# A nanobody interface on a DUF6894 domain-containing protein

A glycine lies in a strand of the target, a DUF6894 domain-containing protein from Hyphomicrobiales. Having no side chain, it leaves room between its valine and leucine neighbours, close to a helix and several acidic residues.

Target sequence: MSIFYLHIRDGELLLADVEGQEFPDVEAAHAEAVRSAREMLAEKVKLGEIVDGQEIEIVDEAGDVVGLVPLKETFRVA

Starting nanobody (VHH) sequence: QVQLVESGGGLVQPGGSLRLSCAASGFLLSFFNMNWVRQPPGKGLEWVSDIRYKDGSATYVDSVEGRFTIIRDNDKKMVYLQMTSLKTEDTAVYYCAKDRYSYNSGDFVHEGQGTQVTVSS

Predicted complex (target, then binder):
Amino acid sequence: MSIFYLHIRDGELLLADVEGQEFPDVEAAHAEAVRSAREMLAEKVKLGEIVDGQEIEIVDEAGDVVGLVPLKETFRVA
Amino acid sequence: QVQLVESGGGLVQPGGSLRLSCAASGFLLSFFNMNWVRQPPGKGLEWVSDIRYKDGSATYVDSVEGRFTIIRDNDKKMVYLQMTSLKTEDTAVYYCAKDRYSYNSGDFVHEGQGTQVTVSS
């Protein structure tokens, strides 16, 4: 189990996840990040808001970016 | 933690071939550009090659173009460097390196211990 931080990035603006969450590996952290991204997209749809270039940065305890989840890439639009 | 473990080095004659391997863990390999860098004896680090995550395109330093091929296997979490037509000046410790950010080429970190390649007659 390791702590990963799921920060929300919107261009230069970063909403930091200061507490983090434990996962067995980066793949588990990524699965949670995808779920969170989809929840944020669902809320934007309910509010009639525009999906822009937001993404979740997955950061490990050493401070390294170990994954990315662009919100718009978590769903398909034909 | 990000880990990169290189292997496949050895002693080879000029004109010979080697395939280096890099086992990657602790990060999502499919989202990052990957690099090979090398350190010749008594010299600093020299960039050798990269392979980009979005389209799999690769670039090489001029001195190895046409002789070396970088290969990515996201499913196996491996990066390879296929080296052919080796020259004595290719003698170095070779390191696999991850770009610091998915979108930021040329700022690489998290080198492993490296693997020694020695080309001598």

All structures and outcomes here come from computed predictions of the interface, not from binding measurements. Numbering is sequential along each chain and follows no antibody scheme. Mutations are always in the binder, and each design is compared with its parent, the best design so far.

## CDR1 and the target strand

L28W+F31L+F32I scores far below the starting design. In the parent, binder Leu28 rests against target Val26, His30 and Gly67 and forms a backbone hydrogen bond with Val66. Binder Phe32 covers target Val65 through Gly67, while Phe31 only grazes target His30 and Leu68. The mutant cannot be placed reliably, perhaps partly because tryptophan is too bulky.

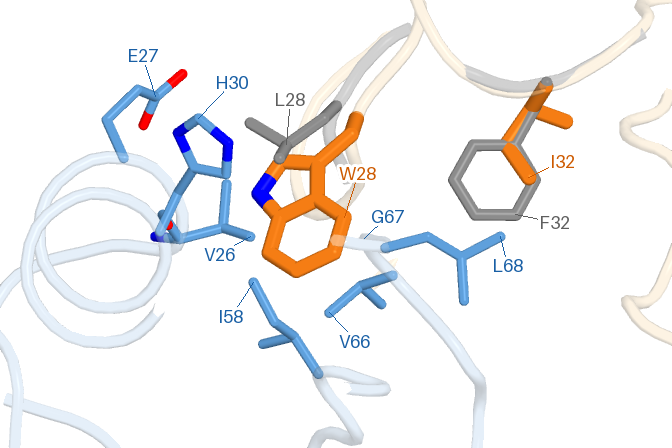
L28W+F32I overlaid on the parent's pose near target Val26, His30 and Gly67, with old side chains gray, new ones orange and target residues blue. Here and below, any dashes link polar atoms that lie close in one sampled model; the text follows the consensus of the predictions, so the two can differ.

L28F+K98L+Y101E gives a large predicted loss. Besides replacing Leu28, it removes the hydrogen bond from binder Lys98 to the backbone of target Val65 and puts a charge where Tyr101 meets that valine. No dependable pose emerges, and any of these changes could be responsible.

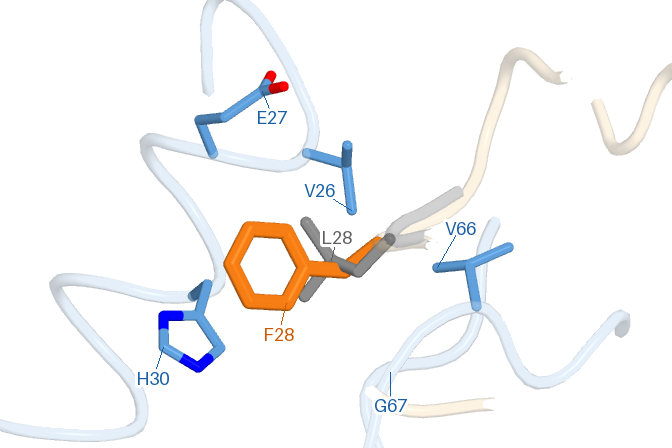
L28F beside target Val26, His30 and Gly67.

G26F+L28S+Y101L is predicted to destabilize the complex severely. Binder Gly26, which lightly touches target Val26 and Val66, gains a large ring, while serine offers little of leucine's nonpolar surface. The binding geometry becomes uncertain, so it is unclear whether Leu101 still meets target Val65.

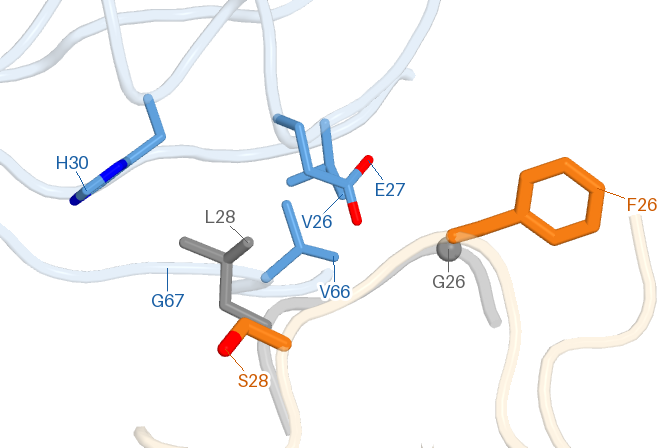
G26F+L28S superimposed on the parent's pose near target Val26, His30 and Val66.

G26P+L28V+F32M also scores far below the parent. Positions 28 and 32, which both cover target Gly67 in the parent, stay hydrophobic, yet the model finds no convincing arrangement. Valine may be too short, or proline may distort the loop.

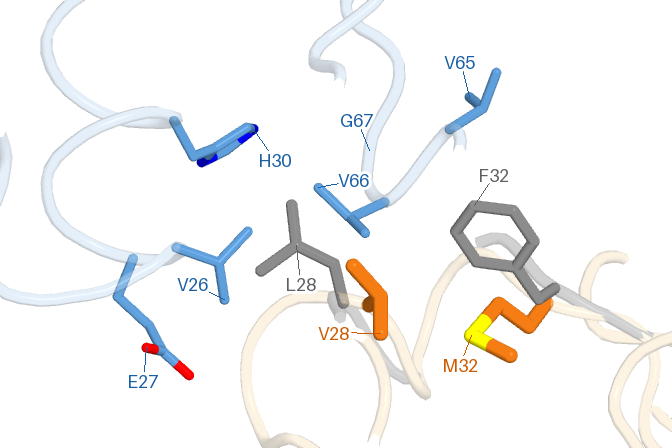
L28V+F32M overlaid on the parent's pose near target His30, Val65 and Gly67.

## CDR1 beside the helix

F31Y yields a predicted gain. Where phenylalanine only brushes target His30 and Leu68, tyrosine forms a hydrogen bond with His30. The added hydroxyl is the sole chemical change, making this bond a plausible cause. The design becomes the parent.

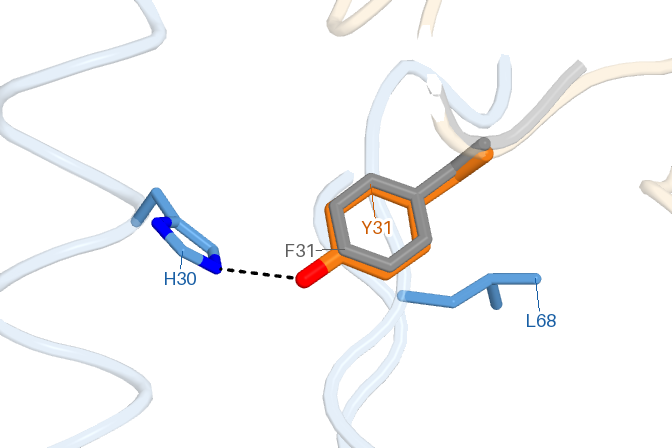
F31Y with target His30 and Leu68.

G26M+F27I+L28Y brings a large predicted loss. The parent's Phe27 lies against target Val66, and its Leu28 now also reaches target Glu27. Replacing both leaves no trustworthy pose, suggesting that this stretch depends on side-chain shape.

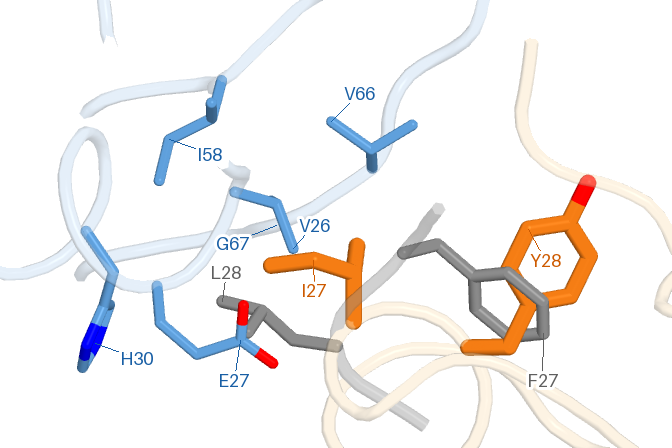
F27I+L28Y superimposed on the parent's pose near target Glu27, His30 and Val66.

## CDR3 and the acidic residues

Y101T+Y103H+V109D scores above the parent. Binder Thr101 preserves the packing against target Val65. His103 both contacts and hydrogen-bonds to target Glu55, whereas Tyr103 has no consistent partner. Asp109 replaces a marginal contact with a negative charge near target Asp64, normally an unfavorable pairing. The histidine may outweigh that cost, although its effect is not isolated. All three mutations are carried forward.

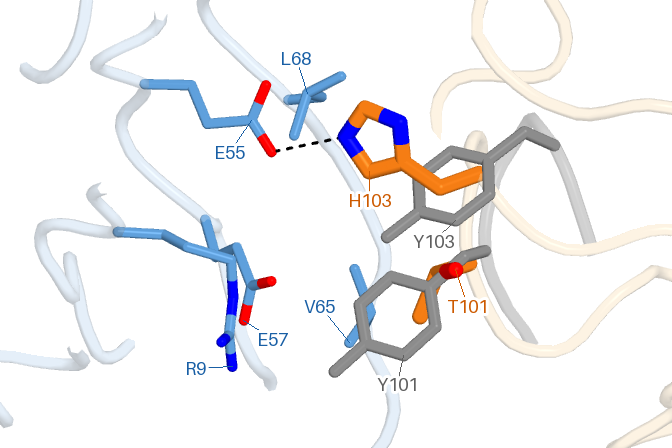
Y101T+Y103H with target Glu55, Val65 and Leu68.

## The nonpolar centre

L28H alone is predicted to destabilize the complex greatly. The parent's leucine bridges the target helix at Val26 and His30 and the strand at Gly67; with histidine, the binder has no reliable placement. This single mutation shows that position 28 is sensitive in itself, probably because a flat, polar ring cannot reproduce leucine's fit.

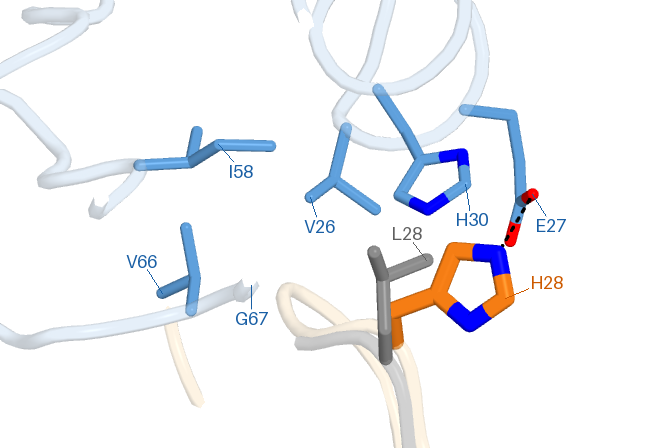
L28H among target Val26, His30, Ile58 and Gly67.

F32W+Y53Q+D109S falls far below the parent. Serine removes the like charge near target Asp64, and binder Tyr53 has only a glancing contact with target Leu68 to lose. Enlarging Phe32 against target Val65 through Gly67 is therefore a reasonable suspect, but the pose is too uncertain to confirm it.

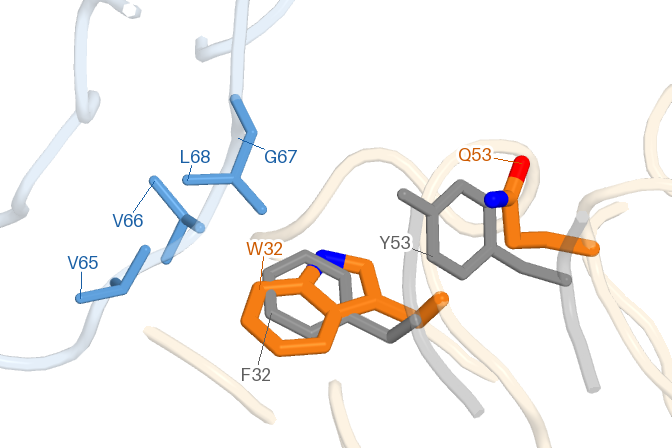
F32W+Y53Q along target Val65 through Leu68.

For G26L+F27N+F32M, the predicted loss is large. The binder rings at 27 and 32, which both contact target Val66, disappear, and no well-defined complex remains. Polar asparagine and flexible methionine may cover the strand poorly.

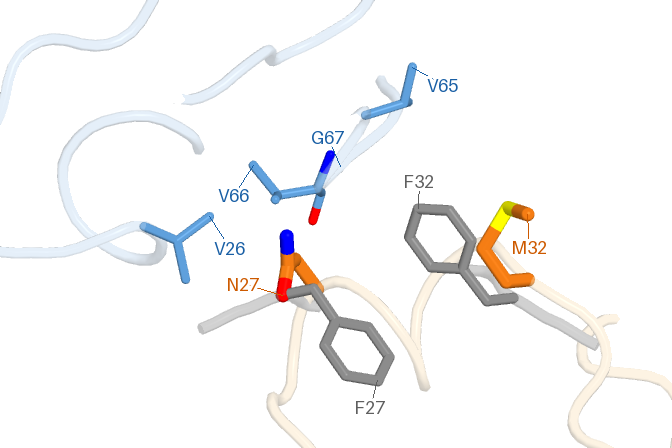
F27N+F32M overlaid on the parent's pose near target Val65, Val66 and Gly67.

F27A+K98E+S102M scores far below the parent. Alanine lacks the ring that meets target Val66, and glutamate cannot donate lysine's hydrogen bond to the target Val65 backbone. These changes may explain the unresolved pose better than replacing binder Ser102, which scarcely reaches target Leu68.

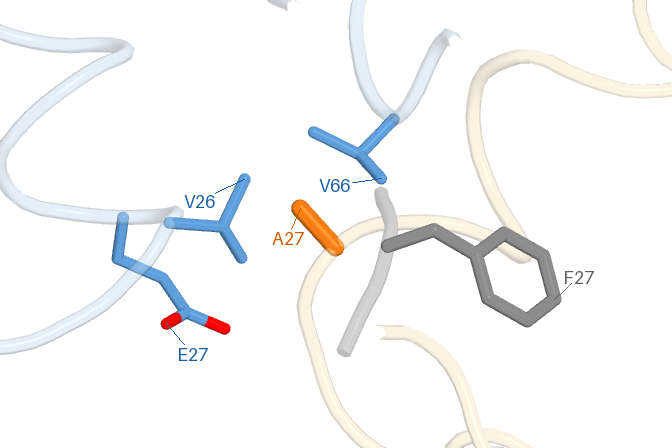
F27A superimposed on the parent's pose near target Val26, Glu27 and Val66.

L28K+Y31E+T101V is predicted to be strongly destabilizing. In this parent, binder Tyr31 leans on target Leu68 rather than bonding to His30, so both new charges replace residues engaged in packing. The cost of burying them may explain why the binder cannot be positioned with confidence, even though valine should suit target Val65.

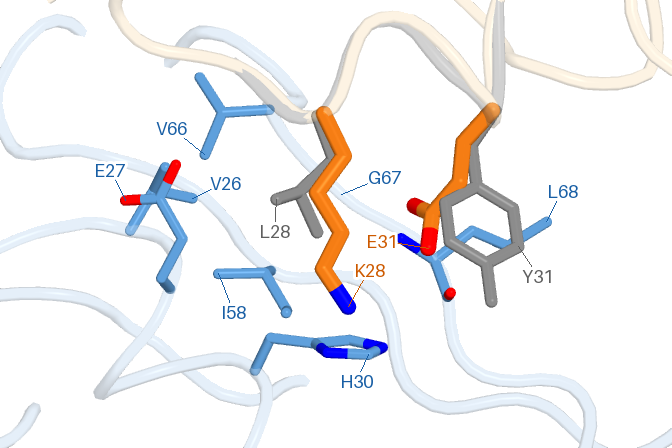
L28K+Y31E overlaid on the parent's pose near target Val26, His30 and Leu68.

## The flanks at target Asp64 and Leu68

F27Y+Y31F+D109F scores below the parent. Binder Tyr27 keeps the contact with target Val66, but Phe31 largely loses that with target Leu68. Phe109 settles against target Asp64, while binder His110 loses its hydrogen bond and packing there. Relieving the like charge thus appears not to repay the lost contacts.

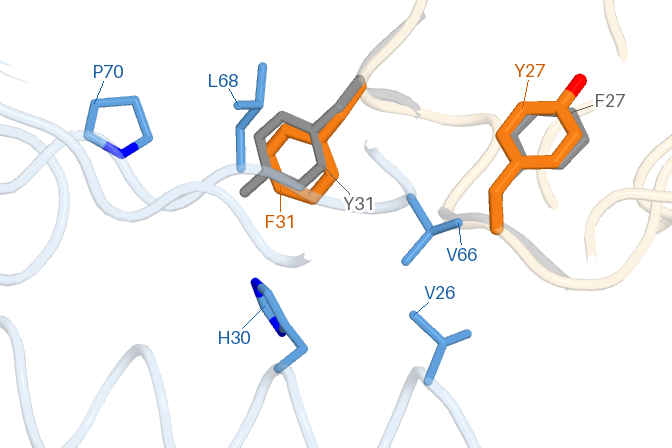
F27Y+Y31F with target His30, Val66 and Leu68.

Y31F+T101Y+H103Y produces a large predicted loss. Binder Tyr101 reaches target Leu68 as well as Val65, but Phe31 only skims the surface and Tyr103 gives up the interactions with target Glu55. These reversions leave V109D as the only change from the start, suggesting that it does not account for the earlier gains by itself.

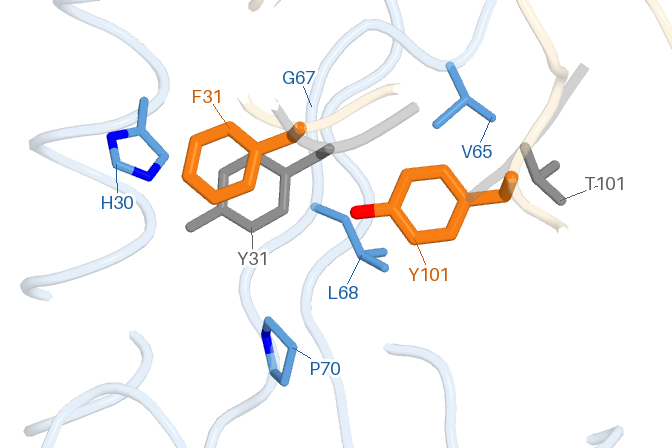
Y31F+T101Y with target His30, Val65 and Leu68.

Y53W+R100K+S102P is predicted to stabilize the complex. Binder Trp53 and Pro102 both pack against target Leu68, which their predecessors hardly touch, while position 100 stays at the fringe of target Val65. Fuller nonpolar coverage of the leucine is a likely explanation, and proline may also stiffen CDR3. The mutations are retained together, with their separate contributions unknown.

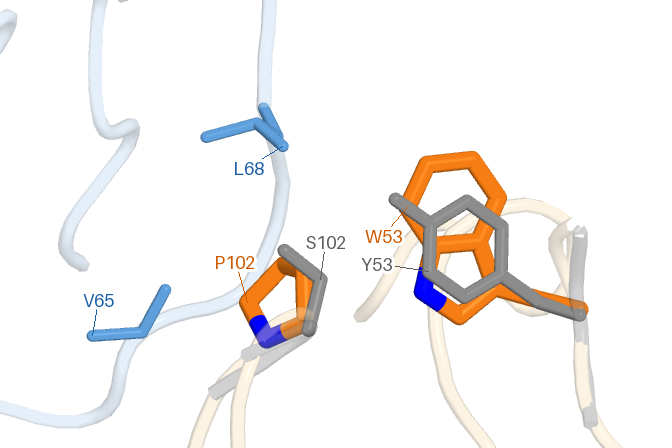
Y53W+S102P with target Val65 and Leu68.

## CDR1 between helix and strand

G26W+Y31L+F32H scores far below the new parent. It adds bulk at a marginal contact, removes the ring on target Leu68 and makes the ring over target Val65 through Gly67 more polar. Poorer packing is plausible, but there is no reliable structure to show it.

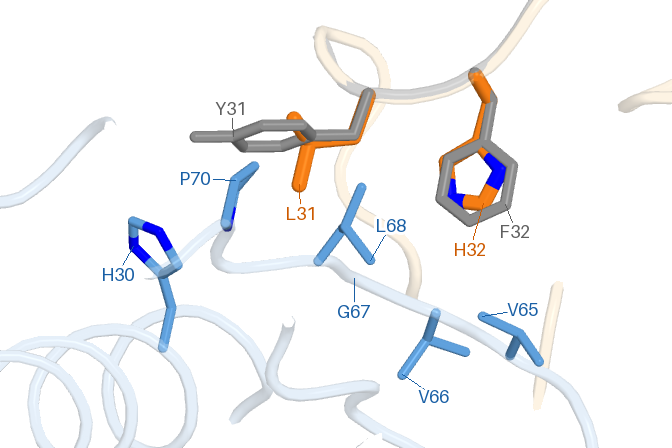
Y31L+F32H superimposed on the parent's pose near target His30 and Val65 through Leu68.

G26L+L28Q+H103K results in a large predicted loss. Glutamine puts a polar amide where binder Leu28 spans the target helix and strand. Lysine could in principle replace histidine as a partner for target Glu55, but the model settles on no credible pose, and the parent is kept.

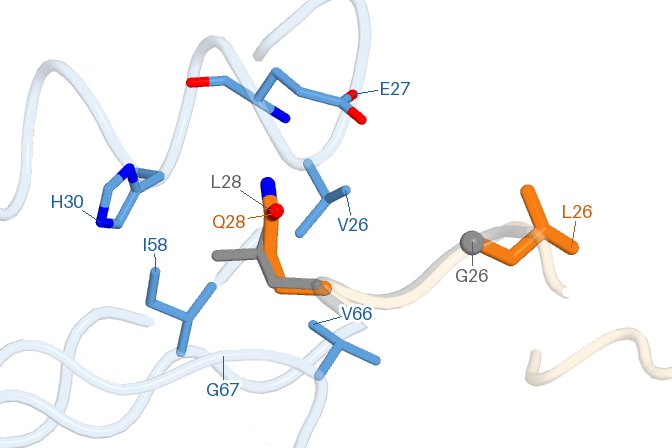
G26L+L28Q overlaid on the parent's pose near target Val26, His30 and Val66.

## The whole interface

The best design carries F31Y+Y53W+R100K+Y101T+S102P+Y103H+V109D. It scores far above the start, and its interface is predicted with moderate confidence.

Final sequence: QVQLVESGGGLVQPGGSLRLSCAASGFLLSYFNMNWVRQPPGKGLEWVSDIRWKDGSATYVDSVEGRFTIIRDNDKKMVYLQMTSLKTEDTAVYYCAKDKTPHNSGDFDHEGQGTQVTVSS

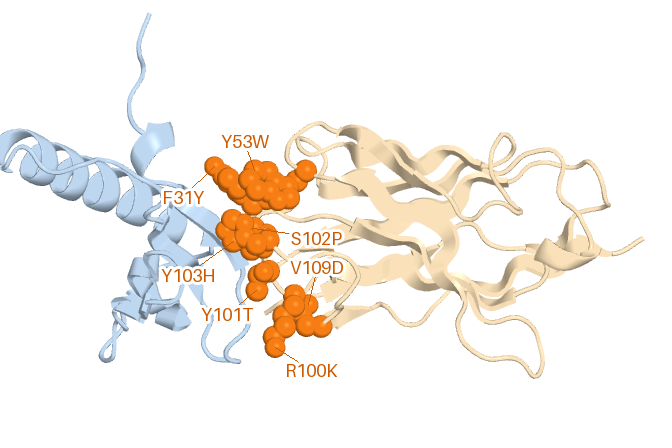
The final complex, with the target pale blue, the binder pale orange and side chains that differ from the start as orange spheres.

The predictions favor a binder that covers target Val65 through Leu68 with well-fitted nonpolar side chains. Binder Leu28 sits between helix and strand, its backbone bonded to target Val66, with Phe27 and Phe32 alongside. Every design replacing Leu28 or Phe32 scores far below its parent, although only L28H is tested alone. Binder Tyr31, Trp53 and Pro102 gather around target Leu68, and a small threonine at 101 suffices against target Val65.

Around this centre, the favored design uses hydrogen-bond donors and positive charge. Binder Lys77 forms a salt bridge with target Glu27, while binder Lys98, His103 and His110 bond to the target's Val65 backbone, Glu55 and Asp64, respectively. Binder Asp109 is tolerated, with no evidence that it helps.

The predictions argue against changing the size or polarity of Leu28, replacing the phenylalanines along the strand, or sacrificing these polar contacts. Replacing binder Gly26 also always accompanies a large predicted loss, though never in isolation, so glycine remains the cautious choice there.